A nanobody against ZipA, one mutant at a time

A phenylalanine stands out from a short helix of the target, where side chains from several parts of a nanobody can gather around its ring. The target is the cell division protein ZipA from Gammaproteobacteria, possibly a single domain of it. All structures and binding outcomes here come from computational prediction, and none has been measured in an assay.

The target sequence is: MNMLGTLYFMTGKMGAGKSTFAERYAREHSVALISEDAWLAALYPDEIRNFSDFLDRHKRLLSVMQPHIQSLLQVGTSVILDFPANTVAARQGFKQLAEAVGANHQLFHLDVADELCLSRLETRRTEQPERAHFDTPEVFEQVTALFEEPTSDEALNVTVVTHTG

The starting nanobody sequence is: EVQLVESGGGLVQAGGSLRLSCAASGSISSALITGWYRQAPGKQRVVVASILINGKTDYSNSVKGRFTISRDNAKNTVYLQMNSLKPEDTAVYYCWLMLSNERYYWGQGTQVTVSS

This is the structural model for those sequences.
Amino acid sequence: MNMLGTLYFMTGKMGAGKSTFAERYAREHSVALISEDAWLAALYPDEIRNFSDFLDRHKRLLSVMQPHIQSLLQVGTSVILDFPANTVAARQGFKQLAEAVGANHQLFHLDVADELCLSRLETRRTEQPERAHFDTPEVFEQVTALFEEPTSDEALNVTVVTHTG
Amino acid sequence: EVQLVESGGGLVQAGGSLRLSCAASGSISSALITGWYRQAPGKQRVVVASILINGKTDYSNSVKGRFTISRDNAKNTVYLQMNSLKPEDTAVYYCWLMLSNERYYWGQGTQVTVSS
């Protein structure tokens, strides 16, 4: 009986450090990193200039990426997804992606204090000035109101992470 | 290639009303936040109104009670009803949205000029 890979995905507030955590985890544990932003940038350089371009390229990417993830899991390679699963529906979708091929899953809940998230957003505003008007405490509060905390009813394998640095 | 297109701006006397529209070329049903920001000459951009995917709204103190944001997902359109306009509301108004991956998009803007 061949061991299957595990599908890792993350939940965490805006500014919790999800991308940094995923990159470090993949490197340290020999897990394949799949970053939507990195793939879109590599496959479609200078093609995503507006909302409609993003929707189209995202859809194309998912049609290839999802079967590829399942193929990796089936040959025993674990995968970590670098994009948020901040709703029950999103987390159930990733769980089902793994279960469809009999693979296990693990959710990392990046439970980072709001003050630290806001501090990291302030740094991002400086490093990425084009985002500065939107990476604000006011937007953080609004997005956080949409965040759905993981619950036991979801039947997920959860590891809580309180320090992502 | 423009996929958020603002309209409805123009010149209006103080105390008047305008309704801004933002037409999206694709579905906005998955946008976590849609909203409006404005930029007056020589000033920084400020967010004036937002509406979340769950319908909750938020307004800056300077427009609260005078402006109303609404979102029509069936028409892929965001509206800003601006009442009791003041000269200080003079600015270029931009529609914007944020997706779940924290990507932001905005339009080309529409000029609103309020004369005294």

Residues are numbered sequentially along each chain, without an antibody numbering scheme. The phenylalanine is the target's Phe51, and with its neighbor Phe54 it meets binder residues such as Leu99 and Tyr105 of CDR3. Elsewhere, the target's Phe134 lies against the nanobody framework, and a helix bearing Gln142, Val143 and Leu146 faces CDR1 and CDR2. Each mutant is built on the current lead, initially the starting design, and compared with it.

After S27D and D58E, the binder is predicted to hold the target about as tightly as the current lead does. In CDR1, Asp27 only grazes the target's Phe51 and Leu55, as serine did. In CDR2, the longer Glu58 gives up the hydrogen bond that aspartate made to the target's Gln142. That bond appears dispensable, although one substitution could be masking the other. Neither is kept.

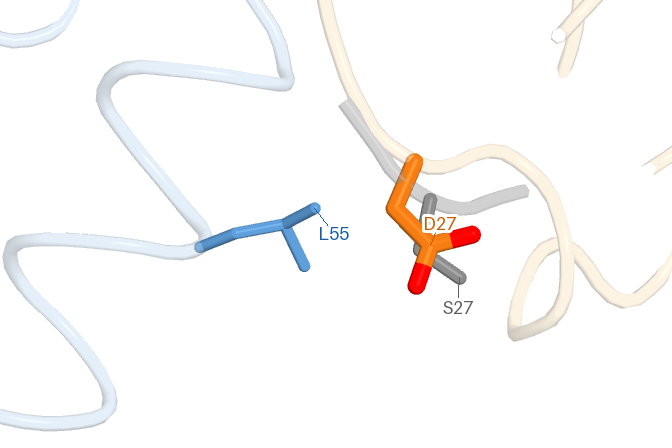
The S27D substitution near the target's Leu55, with the old side chain in gray, the new one in orange and target residues in blue. Dashes in these pictures mark polar contacts in a single prediction; only those that persist from model to model count as bonds in the text.

For L99F, the prediction is a neutral change. Leu99 in CDR3 rests against the target's Phe51 and Phe54, and phenylalanine keeps these contacts while reaching Leu55 as well. The patch seems to accept either hydrophobic side chain, with no evident reward for the larger one. Leucine stays.

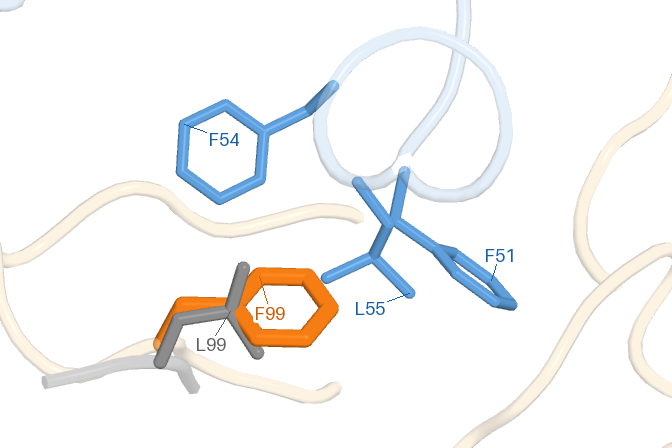
The L99F substitution with the target's Phe51, Phe54 and Leu55.

What R103P does to predicted binding is reduce it sharply. Arg103 in CDR3 forms a salt bridge with the target's Asp37 and lies against Phe54, whereas the proline mutant cannot be placed on the target with confidence. Proline offers the carboxylate no hydrogen bond donor and also restricts the backbone, so either lost polar contact or a distorted loop could be responsible. It is discarded.

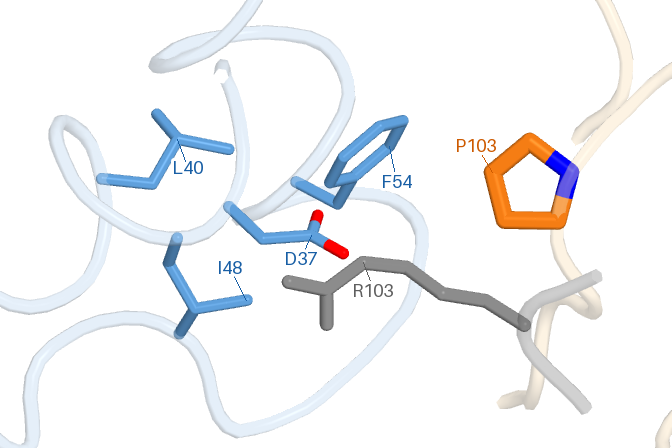
The R103P substitution with the target's Asp37, Leu40, Ile48 and Phe54.

Mutant S100P shows enhanced binding in the model. Serine and proline at this CDR3 position both just brush the target's Pro84, so the contacts do not explain the gain. One possibility is that the proline ring holds the loop in a shape suited to binding. This mutant becomes the current lead.

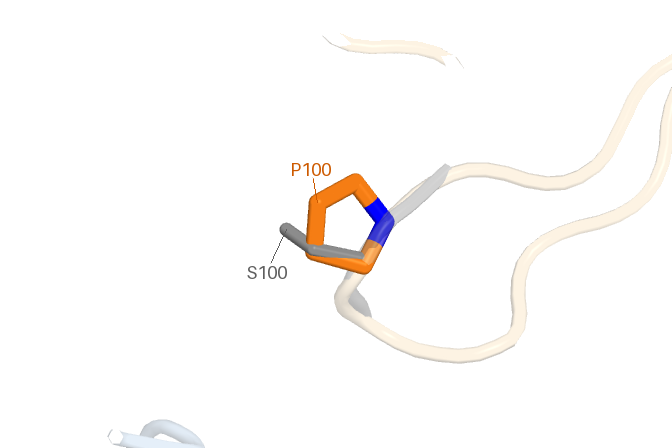
The S100P substitution, with no target residue close enough to be drawn.

With Y105T, the binder is expected to grip the target far more loosely than the current lead does. Tyr105 in CDR3 lies across the target's Asn50, Phe51 and Phe54, while threonine retains only a faint touch on Asn50. A short polar side chain probably leaves the target's rings poorly covered. A new hydrogen bond from the binder's Asn101 to the target's Asp37 does not compensate, and tyrosine stays.

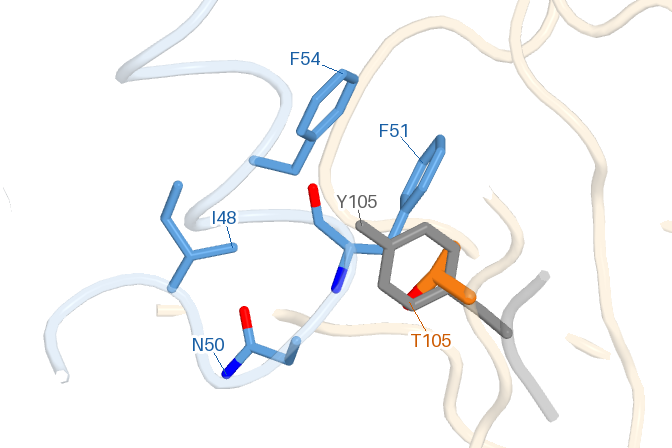
The Y105T substitution with the target's Ile48, Asn50, Phe51 and Phe54.

The computed result for L97W is a large setback. Both leucine and tryptophan at this CDR3 position contact the target's Phe51, but the surroundings rearrange. The binder's Gln3 leaves Phe51, and its Glu102 loses a salt bridge to the target's Arg124 and a backbone hydrogen bond to Arg131. The bulky indole may be too large to fit without displacing its neighbors. Leu97 is retained.

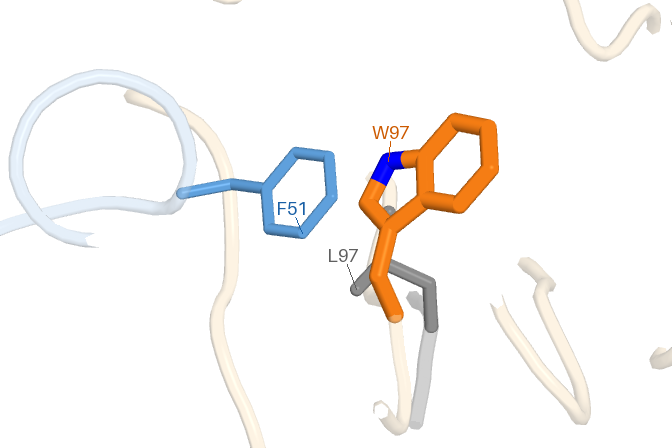
The L97W substitution with the target's Phe51.

The predicted effect of D58Y is to improve binding. Asp58 in CDR2 makes a hydrogen bond to the target's Gln142, and tyrosine packs against that residue instead. A broad ring can cover a glutamine side chain, and removing a negative charge near the target's Glu141 may also help. Farther away, the binder's Glu102 gains a salt bridge to the target's Arg131, though it also comes close to the like-charged Asp135. Tyr58 joins Pro100 in the current lead.

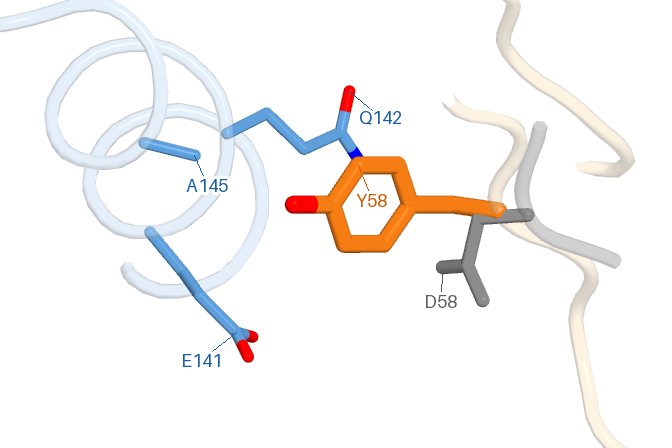
The D58Y substitution with the target's Glu141, Gln142 and Ala145.

In mutant S29D, modelled binding is preserved. Neither serine nor aspartate at this CDR1 position makes a lasting contact with the target, so the added charge presumably faces solvent and has little to act on. The lead is unchanged.

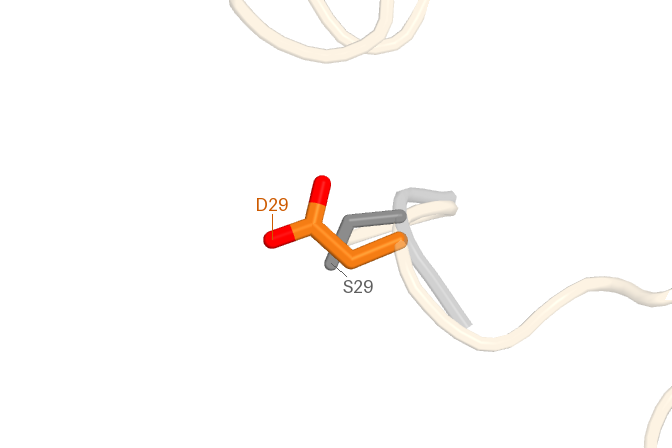
The S29D substitution, with no target residue near enough to be shown.

After S50I, the binder is predicted to hold on much more weakly than the current lead. Ser50 in CDR2 forms a hydrogen bond with the target's Gln142, which isoleucine hardly reaches. Isoleucine has no hydroxyl to offer the amide, and its branched shape may fit badly here. The same glutamine thus seems to welcome a ring at binder position 58 but a small polar partner at position 50. Serine stays.

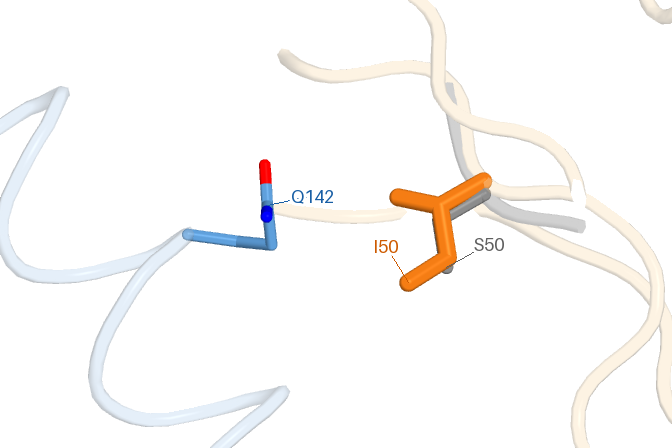
The S50I substitution with the target's Gln142.

Taken together, L99N and N101G are a predicted setback. In CDR3, Asn99 still contacts the target's Phe51 and Phe54, but it sets a polar amide where leucine offered a hydrocarbon surface. Gly101 loses the hydrogen bond to the target's Asp37 and most of the contact with Pro84 that asparagine makes in the current lead, and it may loosen the loop. Either substitution could account for the loss, and both are dropped.

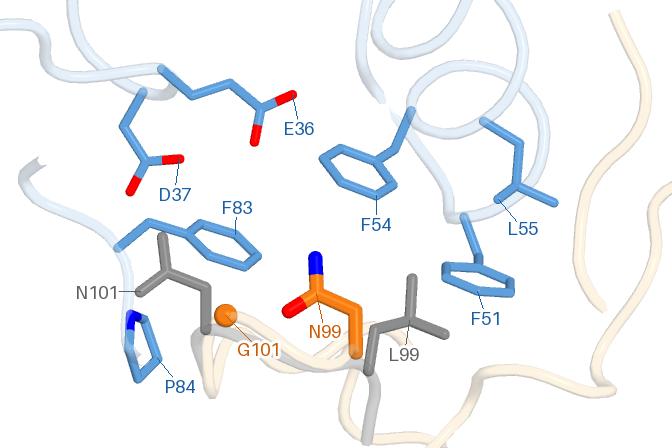
The L99N and N101G substitutions with target residues including Asp37, Phe51, Phe54 and Pro84.

What the pair Y58V and L97E does to computed binding is reduce it. Val58 still meets the target's Gln142, though with a smaller side chain than tyrosine. Glu97 stays against the target's Phe51 and adds a hydrogen bond to its backbone, but a carboxylate in such hydrophobic surroundings probably pays heavily for shedding water. The binder's Ile28 also loses its contact with Phe51. The two effects cannot be separated, and neither substitution is carried forward.

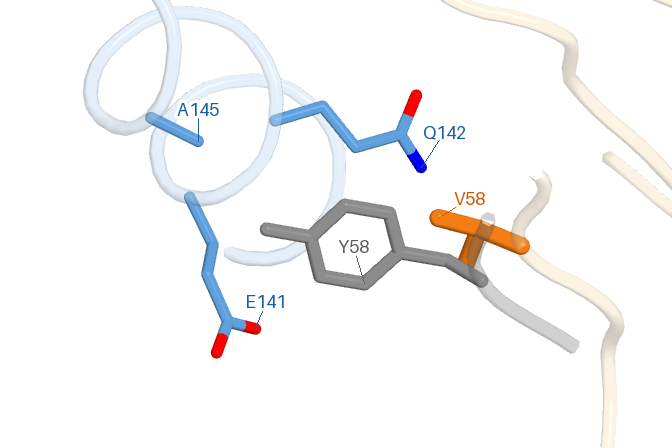
The Y58V substitution with the target's Glu141, Gln142 and Ala145.

In the mutant combining I28A and L52V, predicted binding is greatly diminished. Ile28 in CDR1 leans on the target's Phe51, and alanine scarcely reaches it. In CDR2, Val52 keeps the contacts of leucine with the target's Gln142 and Leu146. The clearer local loss is at position 28, but both substitutions remove hydrophobic volume and either may matter. The lead keeps its larger residues.

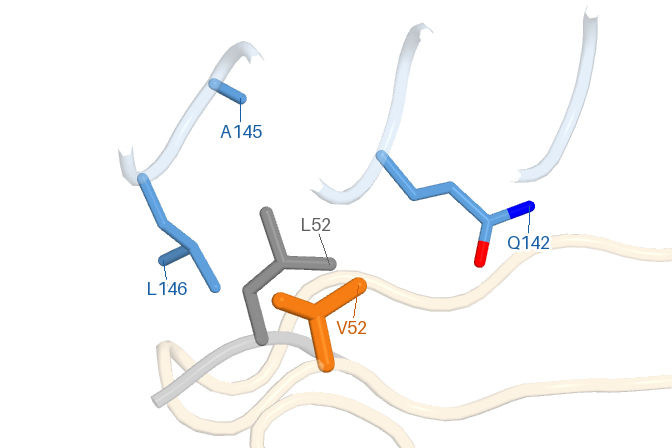
The L52V substitution with the target's Gln142, Ala145 and Leu146.

With I33S, the binder's expected hold on the target is far looser than that of the current lead. Ile33 in CDR1 makes only light contact with the target's Val139, Gln142 and Val143, and serine keeps just the touch on Gln142. The loss is larger than such slight contacts would suggest. Isoleucine may fill space beside the valines or support the neighboring binder loops, and it is retained.

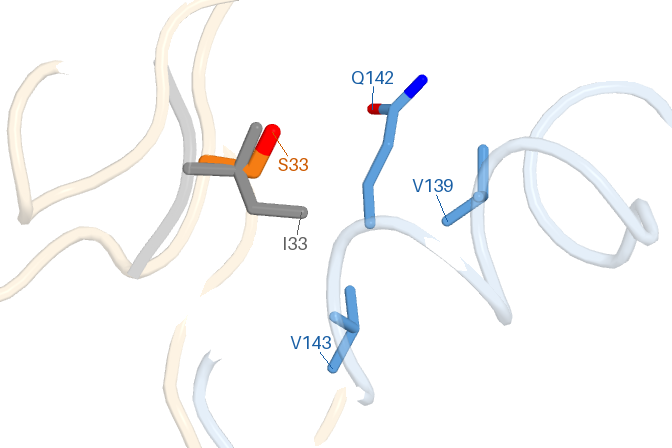
The I33S substitution with the target's Val139, Gln142 and Val143.

For S27I, the model gives a setback. Isoleucine packs against the target's Phe51 and Leu55, which serine only skims. However, the binder's adjacent Ile28 comes off Phe51, and its Glu102 loses contacts with the target's Arg124 and Arg131 while pairing with Lys18. Since aspartate was tolerated at position 27 in an earlier double mutant, the trouble may be hydrophobic bulk competing with Ile28. Ser27 stays.

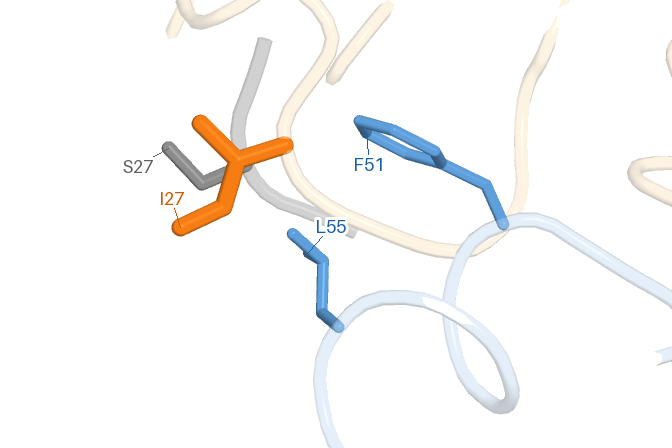
The S27I substitution with the target's Phe51 and Leu55.

The combined effect of I33V and Y58I is to weaken predicted binding. Val33 remains in light contact with the target's Gln142 and Val143 but no longer reaches Val139. Ile58 contacts Gln142 without the flat ring of tyrosine. The result agrees with the earlier losses on shortening position 33 and on placing valine at 58, though it isolates neither substitution. Both are set aside.

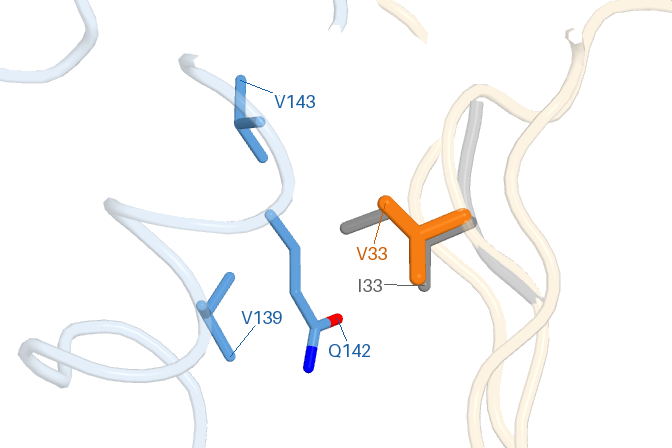
The I33V substitution with the target's Val139, Gln142 and Val143.

Mutant Y105V has diminished binding in the prediction. In the current lead Tyr105 lies against the target's Asn50 and Phe51, and valine keeps only the Phe51 contact. The loss is milder than with the similarly shaped threonine, although that was tested on an earlier lead. Hydrophobic character probably helps here, but valine seems too short to replace a ring. Tyrosine stays.

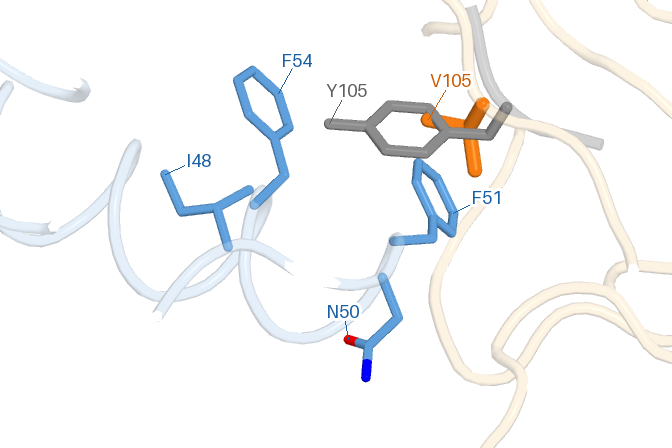
The Y105V substitution with the target's Ile48, Asn50, Phe51 and Phe54.

After R103N and Y104I, the binder is predicted to hold the target more tightly than the current lead does. Asn103 replaces the salt bridge to the target's Asp37 with a hydrogen bond and gives up contact with Phe54. Ile104 stays on the target's Phe134 but loses the contacts of tyrosine with Arg131 and Asp135. The binder's Glu102 also parts from the target's Arg124 and Arg131, while framework Arg45 gains a hydrogen bond to the backbone of the target's Pro129 and packs against Glu130.

The smaller side chains may let CDR3 and the framework settle differently, but neither substitution can be credited alone. A positive charge at position 103 is evidently not required in this setting, which suggests that proline failed there through its backbone or its lack of a donor. Both substitutions enter the current lead.

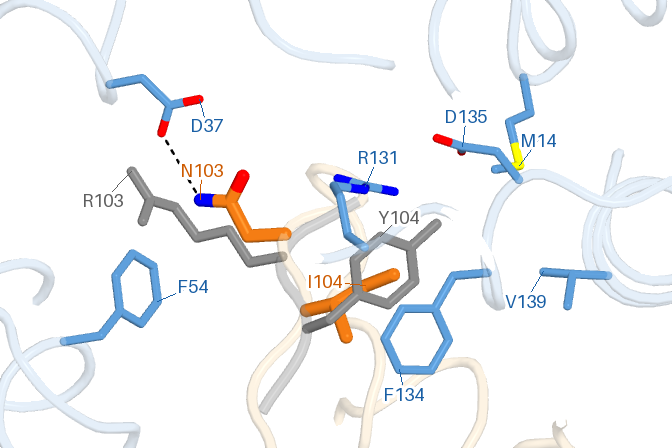
The R103N and Y104I substitutions with target residues including Asp37, Phe54, Arg131, Phe134 and Asp135.

The computed result for Y105F is a neutral change. Phenylalanine reproduces the packing of tyrosine on the target's Asn50, Phe51 and Phe54. Read alongside the threonine and valine mutants, this suggests that the ring does the work and the hydroxyl adds little. The lead keeps Tyr105.

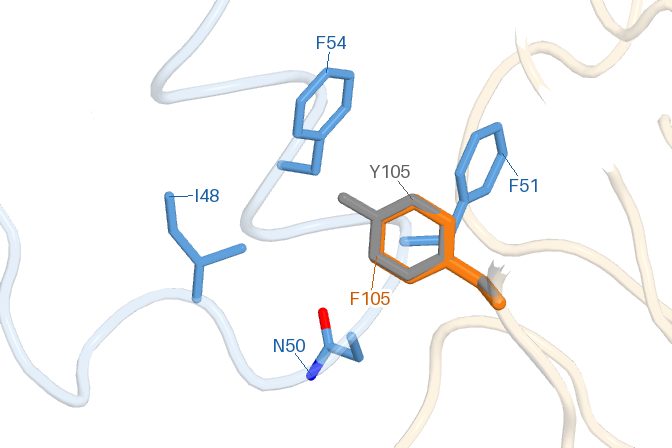
The Y105F substitution with the target's Ile48, Asn50, Phe51 and Phe54.

The best design overall carries D58Y, S100P, R103N and Y104I. It is predicted to bind far better than the starting nanobody, and its interface is modelled with confidence.

Its sequence is: EVQLVESGGGLVQAGGSLRLSCAASGSISSALITGWYRQAPGKQRVVVASILINGKTYYSNSVKGRFTISRDNAKNTVYLQMNSLKPEDTAVYYCWLMLPNENIYWGQGTQVTVSS

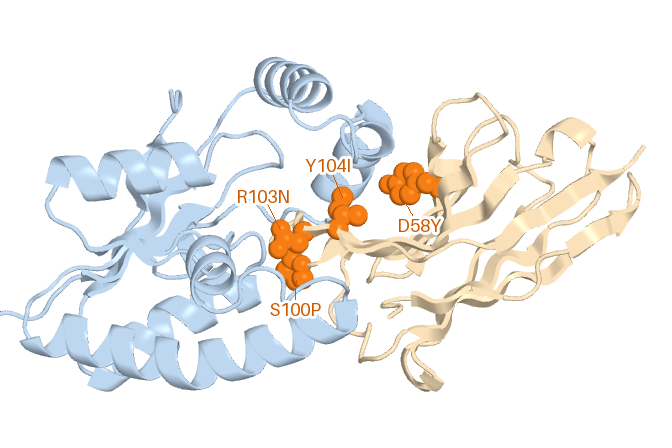
The final complex, with the target in pale blue, the binder in pale orange and the side chains that differ from the start as orange spheres.

Around the target's Phe51 and Phe54, the predictions favor a well-fitted hydrophobic cover: leucine at binder position 97, leucine or phenylalanine at 99, and an aromatic ring at 105. Along the target helix bearing Gln142 and Leu146, they favor isoleucine at 33, a small hydrogen-bonding serine at 50 and tyrosine at 58. Ile28 and Leu52 are best left in place, since shortening them together is costly. The target's Phe134 is enclosed by the binder's Tyr37, Val47, Trp96, Ile104 and Trp106, of which only position 104 was varied. Within CDR3, the predictions favor proline at 100 and a hydrogen bond donor at 103 facing the target's Asp37, with Asn103 and Ile104 preferred as a pair.

The predictions weigh against proline at binder position 103, tryptophan at 97, isoleucine at 27 or 50, and short side chains at 33 or 105. Polar or charged residues at 97 and 99 are also suspect, though they were tested only in double mutants. Salt bridges to the target's arginines appear expendable, and what the predictions favor most consistently is side chains of fitting size against its aromatic and helical surfaces.